Researcher: A phenylalanine stands out on the surface of our target, an acyl carrier protein from Streptomycetaceae.

The target sequence is: MNIKSRLEKIWAAHLECEDDFQSSDFFDCGGTSVTAVHLAADIQEEFGVEIDALEVVTHGDFLLLVNLIAERVAADSEGGH

The starting antibody Fv is: VH: QVQLVQSGAEVKQPGSSVKVSCKTSGDTSSIQLVNWVRQAPGQGLEWMGGILPDIGVAKYAQRFQGRLLITADESATSVYMELSSLRSDDTAVYYCARLDIDKDTRILREYWGQGTLVTVSS VL: DIQMTQSPSSLSASVGDRVTITCRASQGISSSLAWYQQKPGKVPKLLIYAASKLQSGVPSRFSGSGSGTDFTLTISSLQPEDVATYYCQKLSFSHSTFGQGTKVDIK

Backbone model:
């Protein structure tokens, strides 16, 4: 299962977004400090990477967040760094 | 006026604790992160930890785990740091810095307190 | 923890010179990088965030570039008031790290 589809599930669990996820944005979907912390925790558990609440907020475009996760997953698989 | 106001300078003995306050002038239109940063005399900036004041979730640099506590009051208008088991190399100016992320524009702005000198004397 | 390494640690340049300071992260941080200026006796001041976005009120001679692990702060024409120490910082909630600083002086 790809990163985009896995993030869509996490995103839908925490944010009120009825439209195309690929064009959705954290704040437009009602994101708060609480949801940023919960999203970060779920992303870390799902993908096994370090991502924090500030990074969720600053990468609040759905596709931007997908790209950040992909970058972190790729970095982890390169021999522990 | 957007300026963070910190509590006054303190002189402490080794082994004691210090608690520094930072008044943040409450603004609920942005997501806010308050960081604590210190600077020893003649040295660079050192990040100690930060807090999301509205929900009270704090994070710490590894070297301060176990002796640093960062808290916010219920109104999220004041943030505190408490550093315990003080030693002479904790002598520094302690800053609070608030990062605001505007929910509409995504623009980051950062505001600094005036600094609080903590002197740990022998 | 991510390490931030600045280069050089100090430099001297003439008024009007182009000054370049580098910051290297020990692992990728995308564009989550800020630059600060601290003049003697003053609190630090945010110059640039998100690697390249100039903070309001900062002179346009300051610019930032880079992503991933390698970042640059440029002062296109050094002015006397730019004498300061400059710091890069990884912007993160869970762990934020400053570089060791770069002292900029006028010859």
């Amino acid at each position: 299962m790809n990163i985009k589809s896995r993030l869509e599930k996490i995103w839908a669990a925490h944010l009120e977004c009825e439209d195309d996820f690929q064009s959705s944005d954290f704040f437009d979907c009602g994101g708060t400090s609480v949801t940023a912390v919960h999203l970060a925790a779920d992303i870390q558990e799902e993908f096994g990477v370090e991502i924090d609440a500030l990074e969720v907020v600053t990468h609040g475009d759905f596709l931007l967040l997908v790209n950040l996760i992909a970058e972190r997953v790729a970095a982890d698989s390169e021999g522990g760094h | 006026q957007v300026q963070l106001v910190q509590s006054g300078a303190e002189v402490k003995q080794p082994g004691s604790s210090v608690k520094v306050s930072c008044k943040t002038s409450g603004d609920t239109s942005s997501i806010q992160l308050v960081n604590w940063v210190r600077q020893a005399p003649g040295q660079g900036l050192e990040w100690m930890g930060g807090i999301l004041p509205d929900i009270g979730v704090a994070k710490y640099a590894q070297r301060f785990q176990g002796r640093l506590l960062i808290t916010a009051d219920e109104s999220a208008t004041s943030v505190y740091m408490e550093l315990s088991s003080l030693r002479s190399d904790d002598t520094a100016v302690y800053y609070c810095a608030r990062l605001d992320i505007d929910k509409d524009t995504r623009i980051l702005r950062e505001y600094w307190g005036q600094g609080t000198l903590v002197t740990v004397s022998s | 923890d991510i390490q931030m390494t600045q280069s050089p640690s100090s430099l001297s340049a003439s008024v009007g010179d182009r000054v370049t300071i580098t910051c290297r992260a020990s692992q990728g941080i995308s564009s989550s990088l800020a630059w600060y200026q601290q003049k003697p006796g003053k609190v630090p001041k945010l110059l640039i965030y998100a690697a390249s976005k100039l903070q309001s009120g900062v002179p346009s001679r300051f610019s930032g570039s880079g992503s991933g692990t390698d970042f640059t702060l440029t002062i296109s024409s050094l002015q006397p008031e730019d004498v300061a120490t400059y710091y890069c910082q990884k912007l993160s909630f869970s762990h934020s790290t400053f570089g060791q600083g770069t002292k900029v002086d006028i010859k």

HC and LC denote its heavy and light chains, each numbered sequentially. How does it sit on the target?

Modeller: All structures and binding effects here are computed rather than measured, and may be mistaken. That phenylalanine, target F27, lies against HC I31, K103 and R106. HC L99 and LC L91 meet target L54, CDR-H2 covers target S33 and V34, and CDR-L3 hydrogen-bonds to target D52.

Researcher: With that as the template, what does F to L at position 93 of LC, in CDR-L3, do?

Modeller: It is predicted to be neutral. Leucine keeps the packing and backbone hydrogen bond with target D52, so the ring seems dispensable. New hydrogen bonds link LC S31 to target H59 and LC S32 to target E55 and R72, without evident benefit.

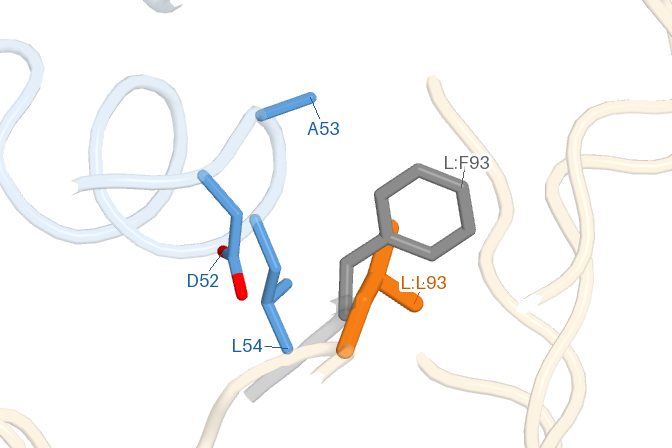
LC F to L at position 93 near target D52, A53 and L54, with the old side chain gray, the new one orange and target residues blue. These views use one predicted model apiece and draw its polar contacts as dashes; the text counts only contacts that most of the models share.

Researcher: And next door, LC S to F at position 94?

Modeller: The variant ranks about level with the template. Serine's backbone and side-chain hydrogen bonds to target D52 give way to packing against target V37, while LC S32 bonds to target E55. The gains may offset the losses.

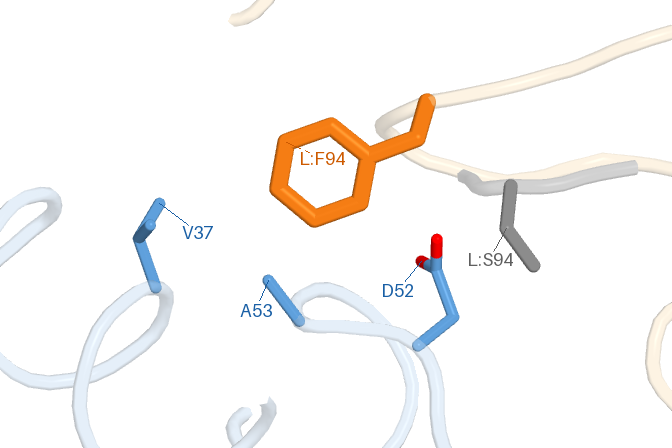
LC S to F at position 94, with target V37, D52 and A53.

Researcher: What about LC F to W at position 93?

Modeller: Predicted binding is essentially unchanged. The larger ring rests on target V37 and A53 instead of D52, and the backbone bond to D52 survives. The template keeps phenylalanine.

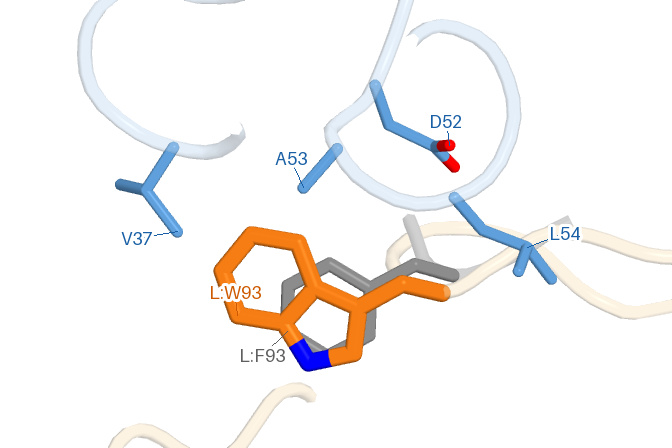
LC F to W at position 93, with target V37, D52, A53 and L54.

Researcher: In CDR-H2, how does HC D to T at position 54 fare?

Modeller: It ranks worse. Aspartate hydrogen-bonds to target S33, and threonine may be a poor substitute for that charged acceptor. The variant's pose is too uncertain to confirm this.

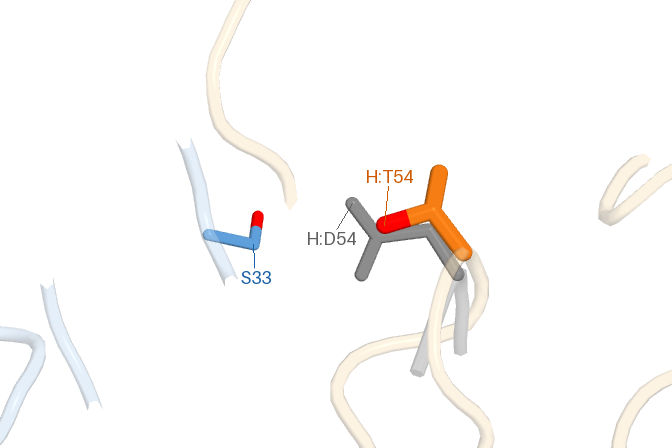
HC D to T at position 54, with target S33.

Researcher: What happens with LC F to I at position 93?

Modeller: That is predicted to impair binding. No dependable pose emerges, so the fate of the contacts with target D52 is unknown. Since leucine and tryptophan are tolerated, isoleucine's branching next to the backbone may be the problem.

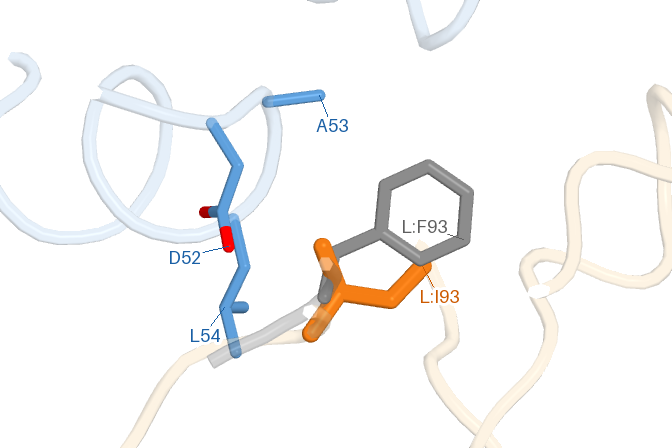
LC F to I at position 93, with target D52, A53 and L54.

Researcher: And HC K to R at position 103, in CDR-H3?

Modeller: The modelled interaction is about as strong as before. Arginine lies against target F27 as lysine does and adds a hydrogen bond to its backbone. LC S32 also bonds to target E55, but the template stays unchanged.

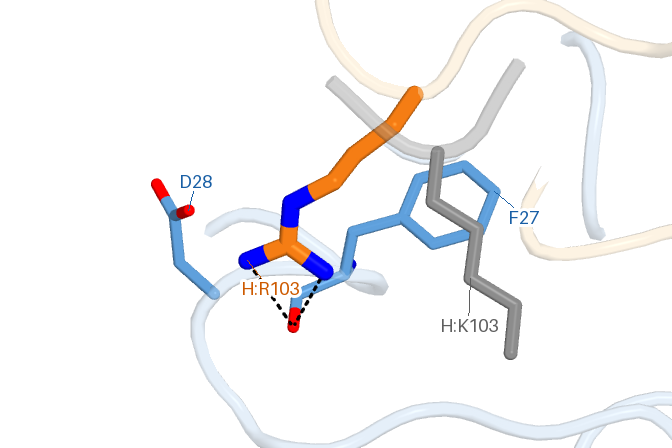
HC K to R at position 103, with target F27 and D28.

Researcher: In the same loop, what of HC R to I at position 106?

Modeller: The mutation is predicted to be deleterious. Arginine forms a salt bridge with target D25 and leans on target F27. Isoleucine cannot be placed reliably, but its inability to pair with that charge is a plausible cause.

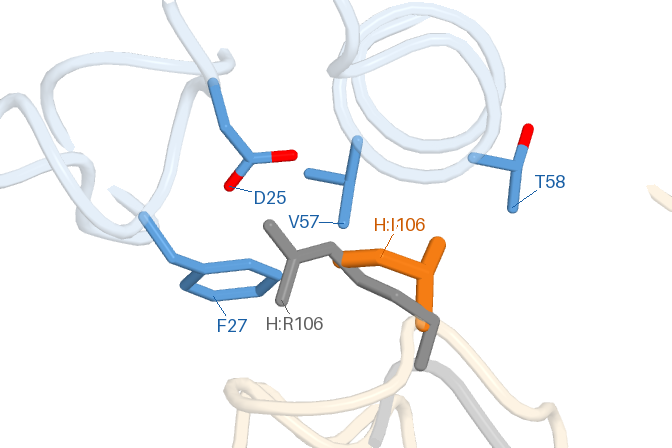
HC R to I at position 106, with target D25, F27, V57 and T58.

Researcher: How about HC K to P at position 103?

Modeller: The ranking hardly moves, so lysine stays. Proline also touches target F27, suggesting that nonpolar contact matters more here than positive charge.

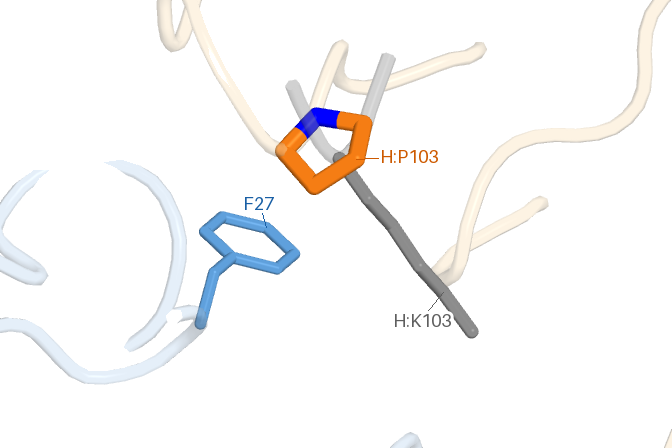
HC K to P at position 103, with target F27.

Researcher: What does HC D to L at position 54 do?

Modeller: The modelled interaction gets weaker. The pose is uncertain, but leucine's side chain cannot hydrogen-bond to target S33. Together with the threonine result, this suggests a preference for the carboxylate.

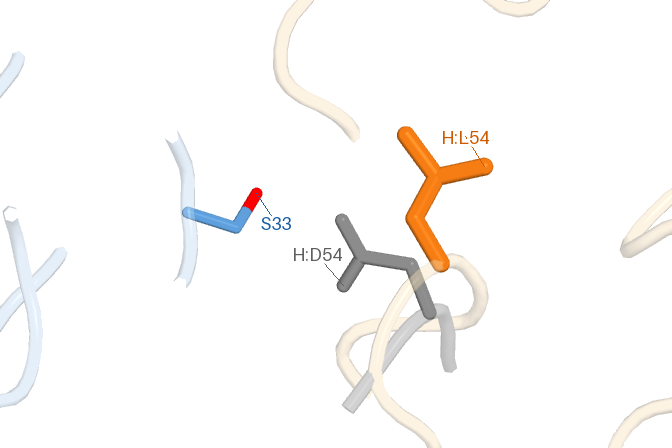
HC D to L at position 54, with target S33.

Researcher: And HC I to V at position 101, in CDR-H3?

Modeller: This is predicted to improve binding and becomes the template. Valine, one carbon smaller, keeps the contact with target V57, and LC S32 gains a hydrogen bond to target E55. That bond also appears in neutral variants, so an easier fit for valine may be the better explanation.

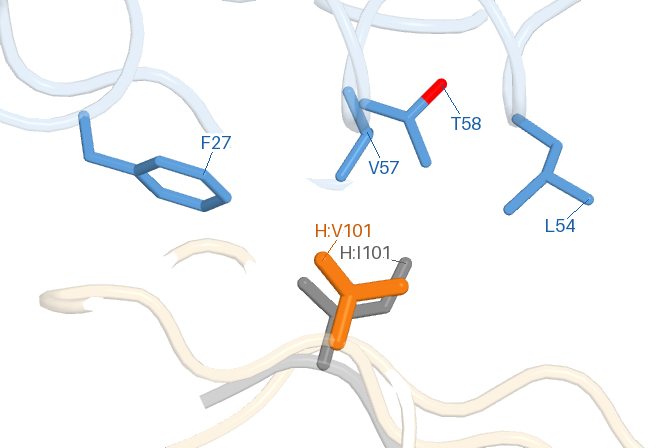
HC I to V at position 101, with target F27, L54, V57 and T58.

Researcher: On that template, what about LC S to D at position 94?

Modeller: It ranks better and is carried forward. In this template, serine bonds to target D52 only through the backbone, and aspartate does likewise. LC S92 loses its hydrogen bond to the same residue, and an acid now sits near another acid, so the contacts don't explain the gain.

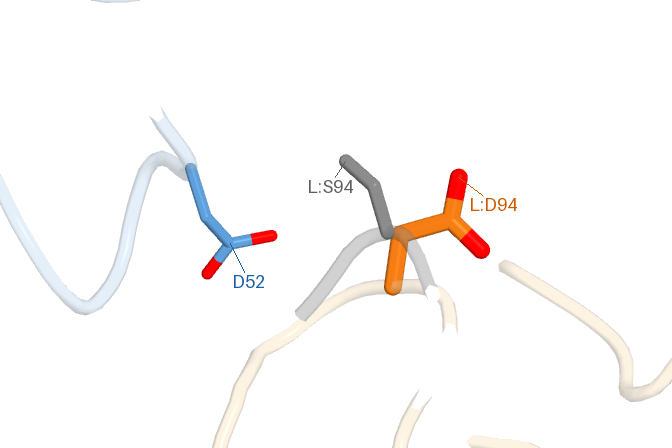
LC S to D at position 94, with target D52.

Researcher: How does HC D to S at position 100, in CDR-H3, compare?

Modeller: It is predicted to impair binding, so aspartate stays. Neither residue makes lasting contact with the target. Aspartate might help shape the loop between HC L99 and V101, which both do.

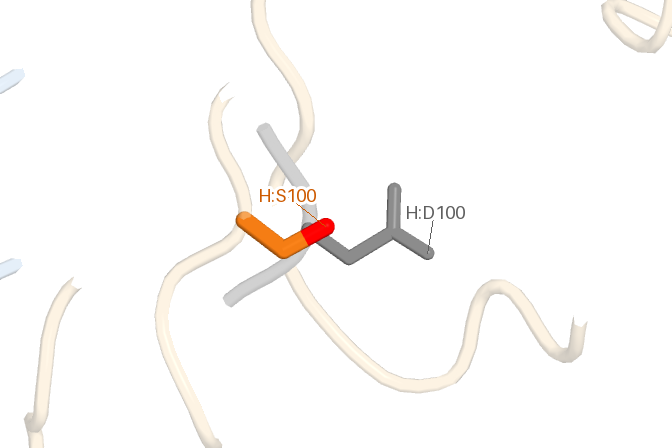
HC D to S at position 100, with no target residue close enough to draw.

Researcher: And LC K to R at position 53, in CDR-L2?

Modeller: The variant ranks worse and is dropped. Lysine has no stable target contact, and arginine only grazes target T58. Charge is conserved, and so faint a contact offers no clear explanation.

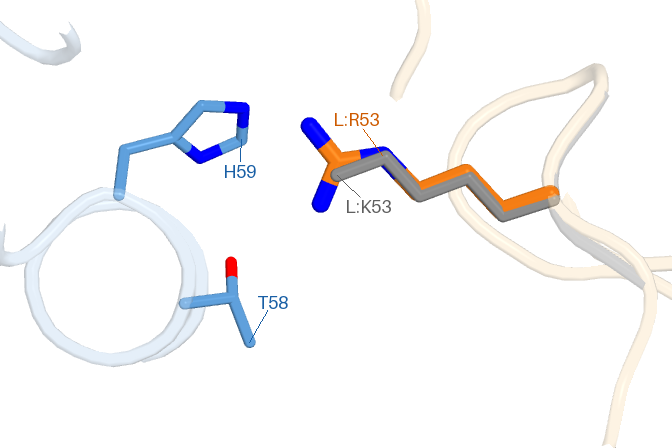
LC K to R at position 53, with target T58 and H59 and the old binder overlaid on the new pose.

Researcher: What about LC S to A at position 96, in CDR-L3?

Modeller: The modelled interaction gets stronger, and alanine joins the template. Neither residue consistently touches the target. Removing the hydroxyl may help the loop settle, though that is only an inference.

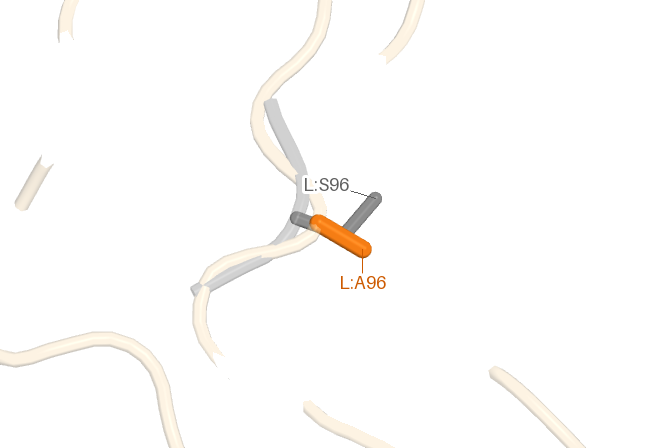
LC S to A at position 96, with no target residue close enough to draw.

Researcher: And HC Q to N at position 32, in CDR-H1?

Modeller: It is predicted to be neutral, so glutamine stays. Neither amide steadily engages the target, which may be why shortening the side chain matters little.

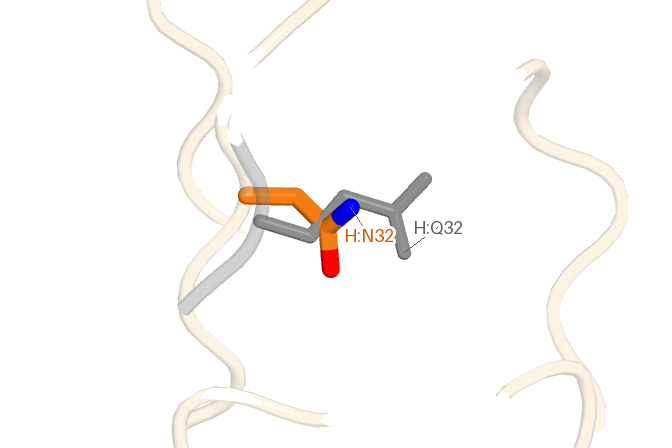
HC Q to N at position 32, with no target residue close enough to draw.

Researcher: Which design is best overall?

Modeller: The one combining HC I to V at position 101, LC S to D at position 94 and LC S to A at position 96. It ranks far better than the start, with moderate confidence in its predicted interface.

Its sequence is: VH: QVQLVQSGAEVKQPGSSVKVSCKTSGDTSSIQLVNWVRQAPGQGLEWMGGILPDIGVAKYAQRFQGRLLITADESATSVYMELSSLRSDDTAVYYCARLDVDKDTRILREYWGQGTLVTVSS VL: DIQMTQSPSSLSASVGDRVTITCRASQGISSSLAWYQQKPGKVPKLLIYAASKLQSGVPSRFSGSGSGTDFTLTISSLQPEDVATYYCQKLSFDHATFGQGTKVDIK

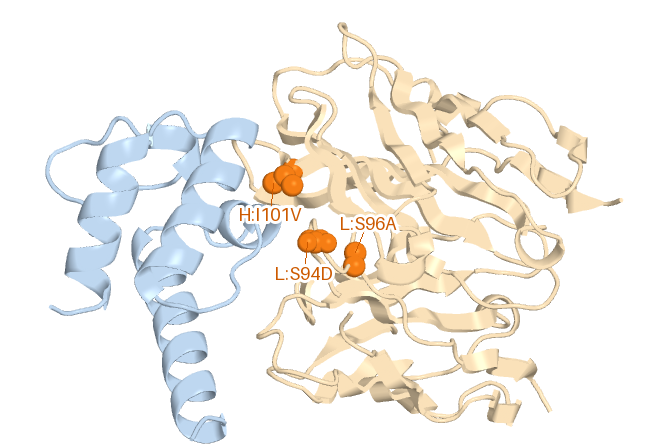
The final complex, with the target pale blue, the binder pale orange and side chains that differ from the start as orange spheres.

Researcher: So what does this target want from a binder?

Modeller: The predictions favor nonpolar packing bordered by polar partners. HC I31 and V101 cover target F27 and V57, with valine preferred to isoleucine at HC 101. HC L99 and LC L91 meet target L54, and HC I55 meets target S33 and V34. At HC 103, lysine, arginine or proline can rest against target F27.

Among polar contacts, they favor aspartate at HC 54 for target S33 and arginine at HC 106 for target D25. In the final model, LC S30 also bonds to target E71 and R72, and LC S32 to target E55. Backbone bonds from LC 93 and 94 hold target D52, with phenylalanine, leucine or tryptophan accepted at the former and aspartate preferred at the latter.

Away from direct contact, the predictions favor HC D100, LC K53 and LC A96. They argue against threonine or leucine at HC 54, isoleucine at HC 106 or LC 93, serine at HC 100 and arginine at LC 53, and against treating every added hydrogen bond as a gain.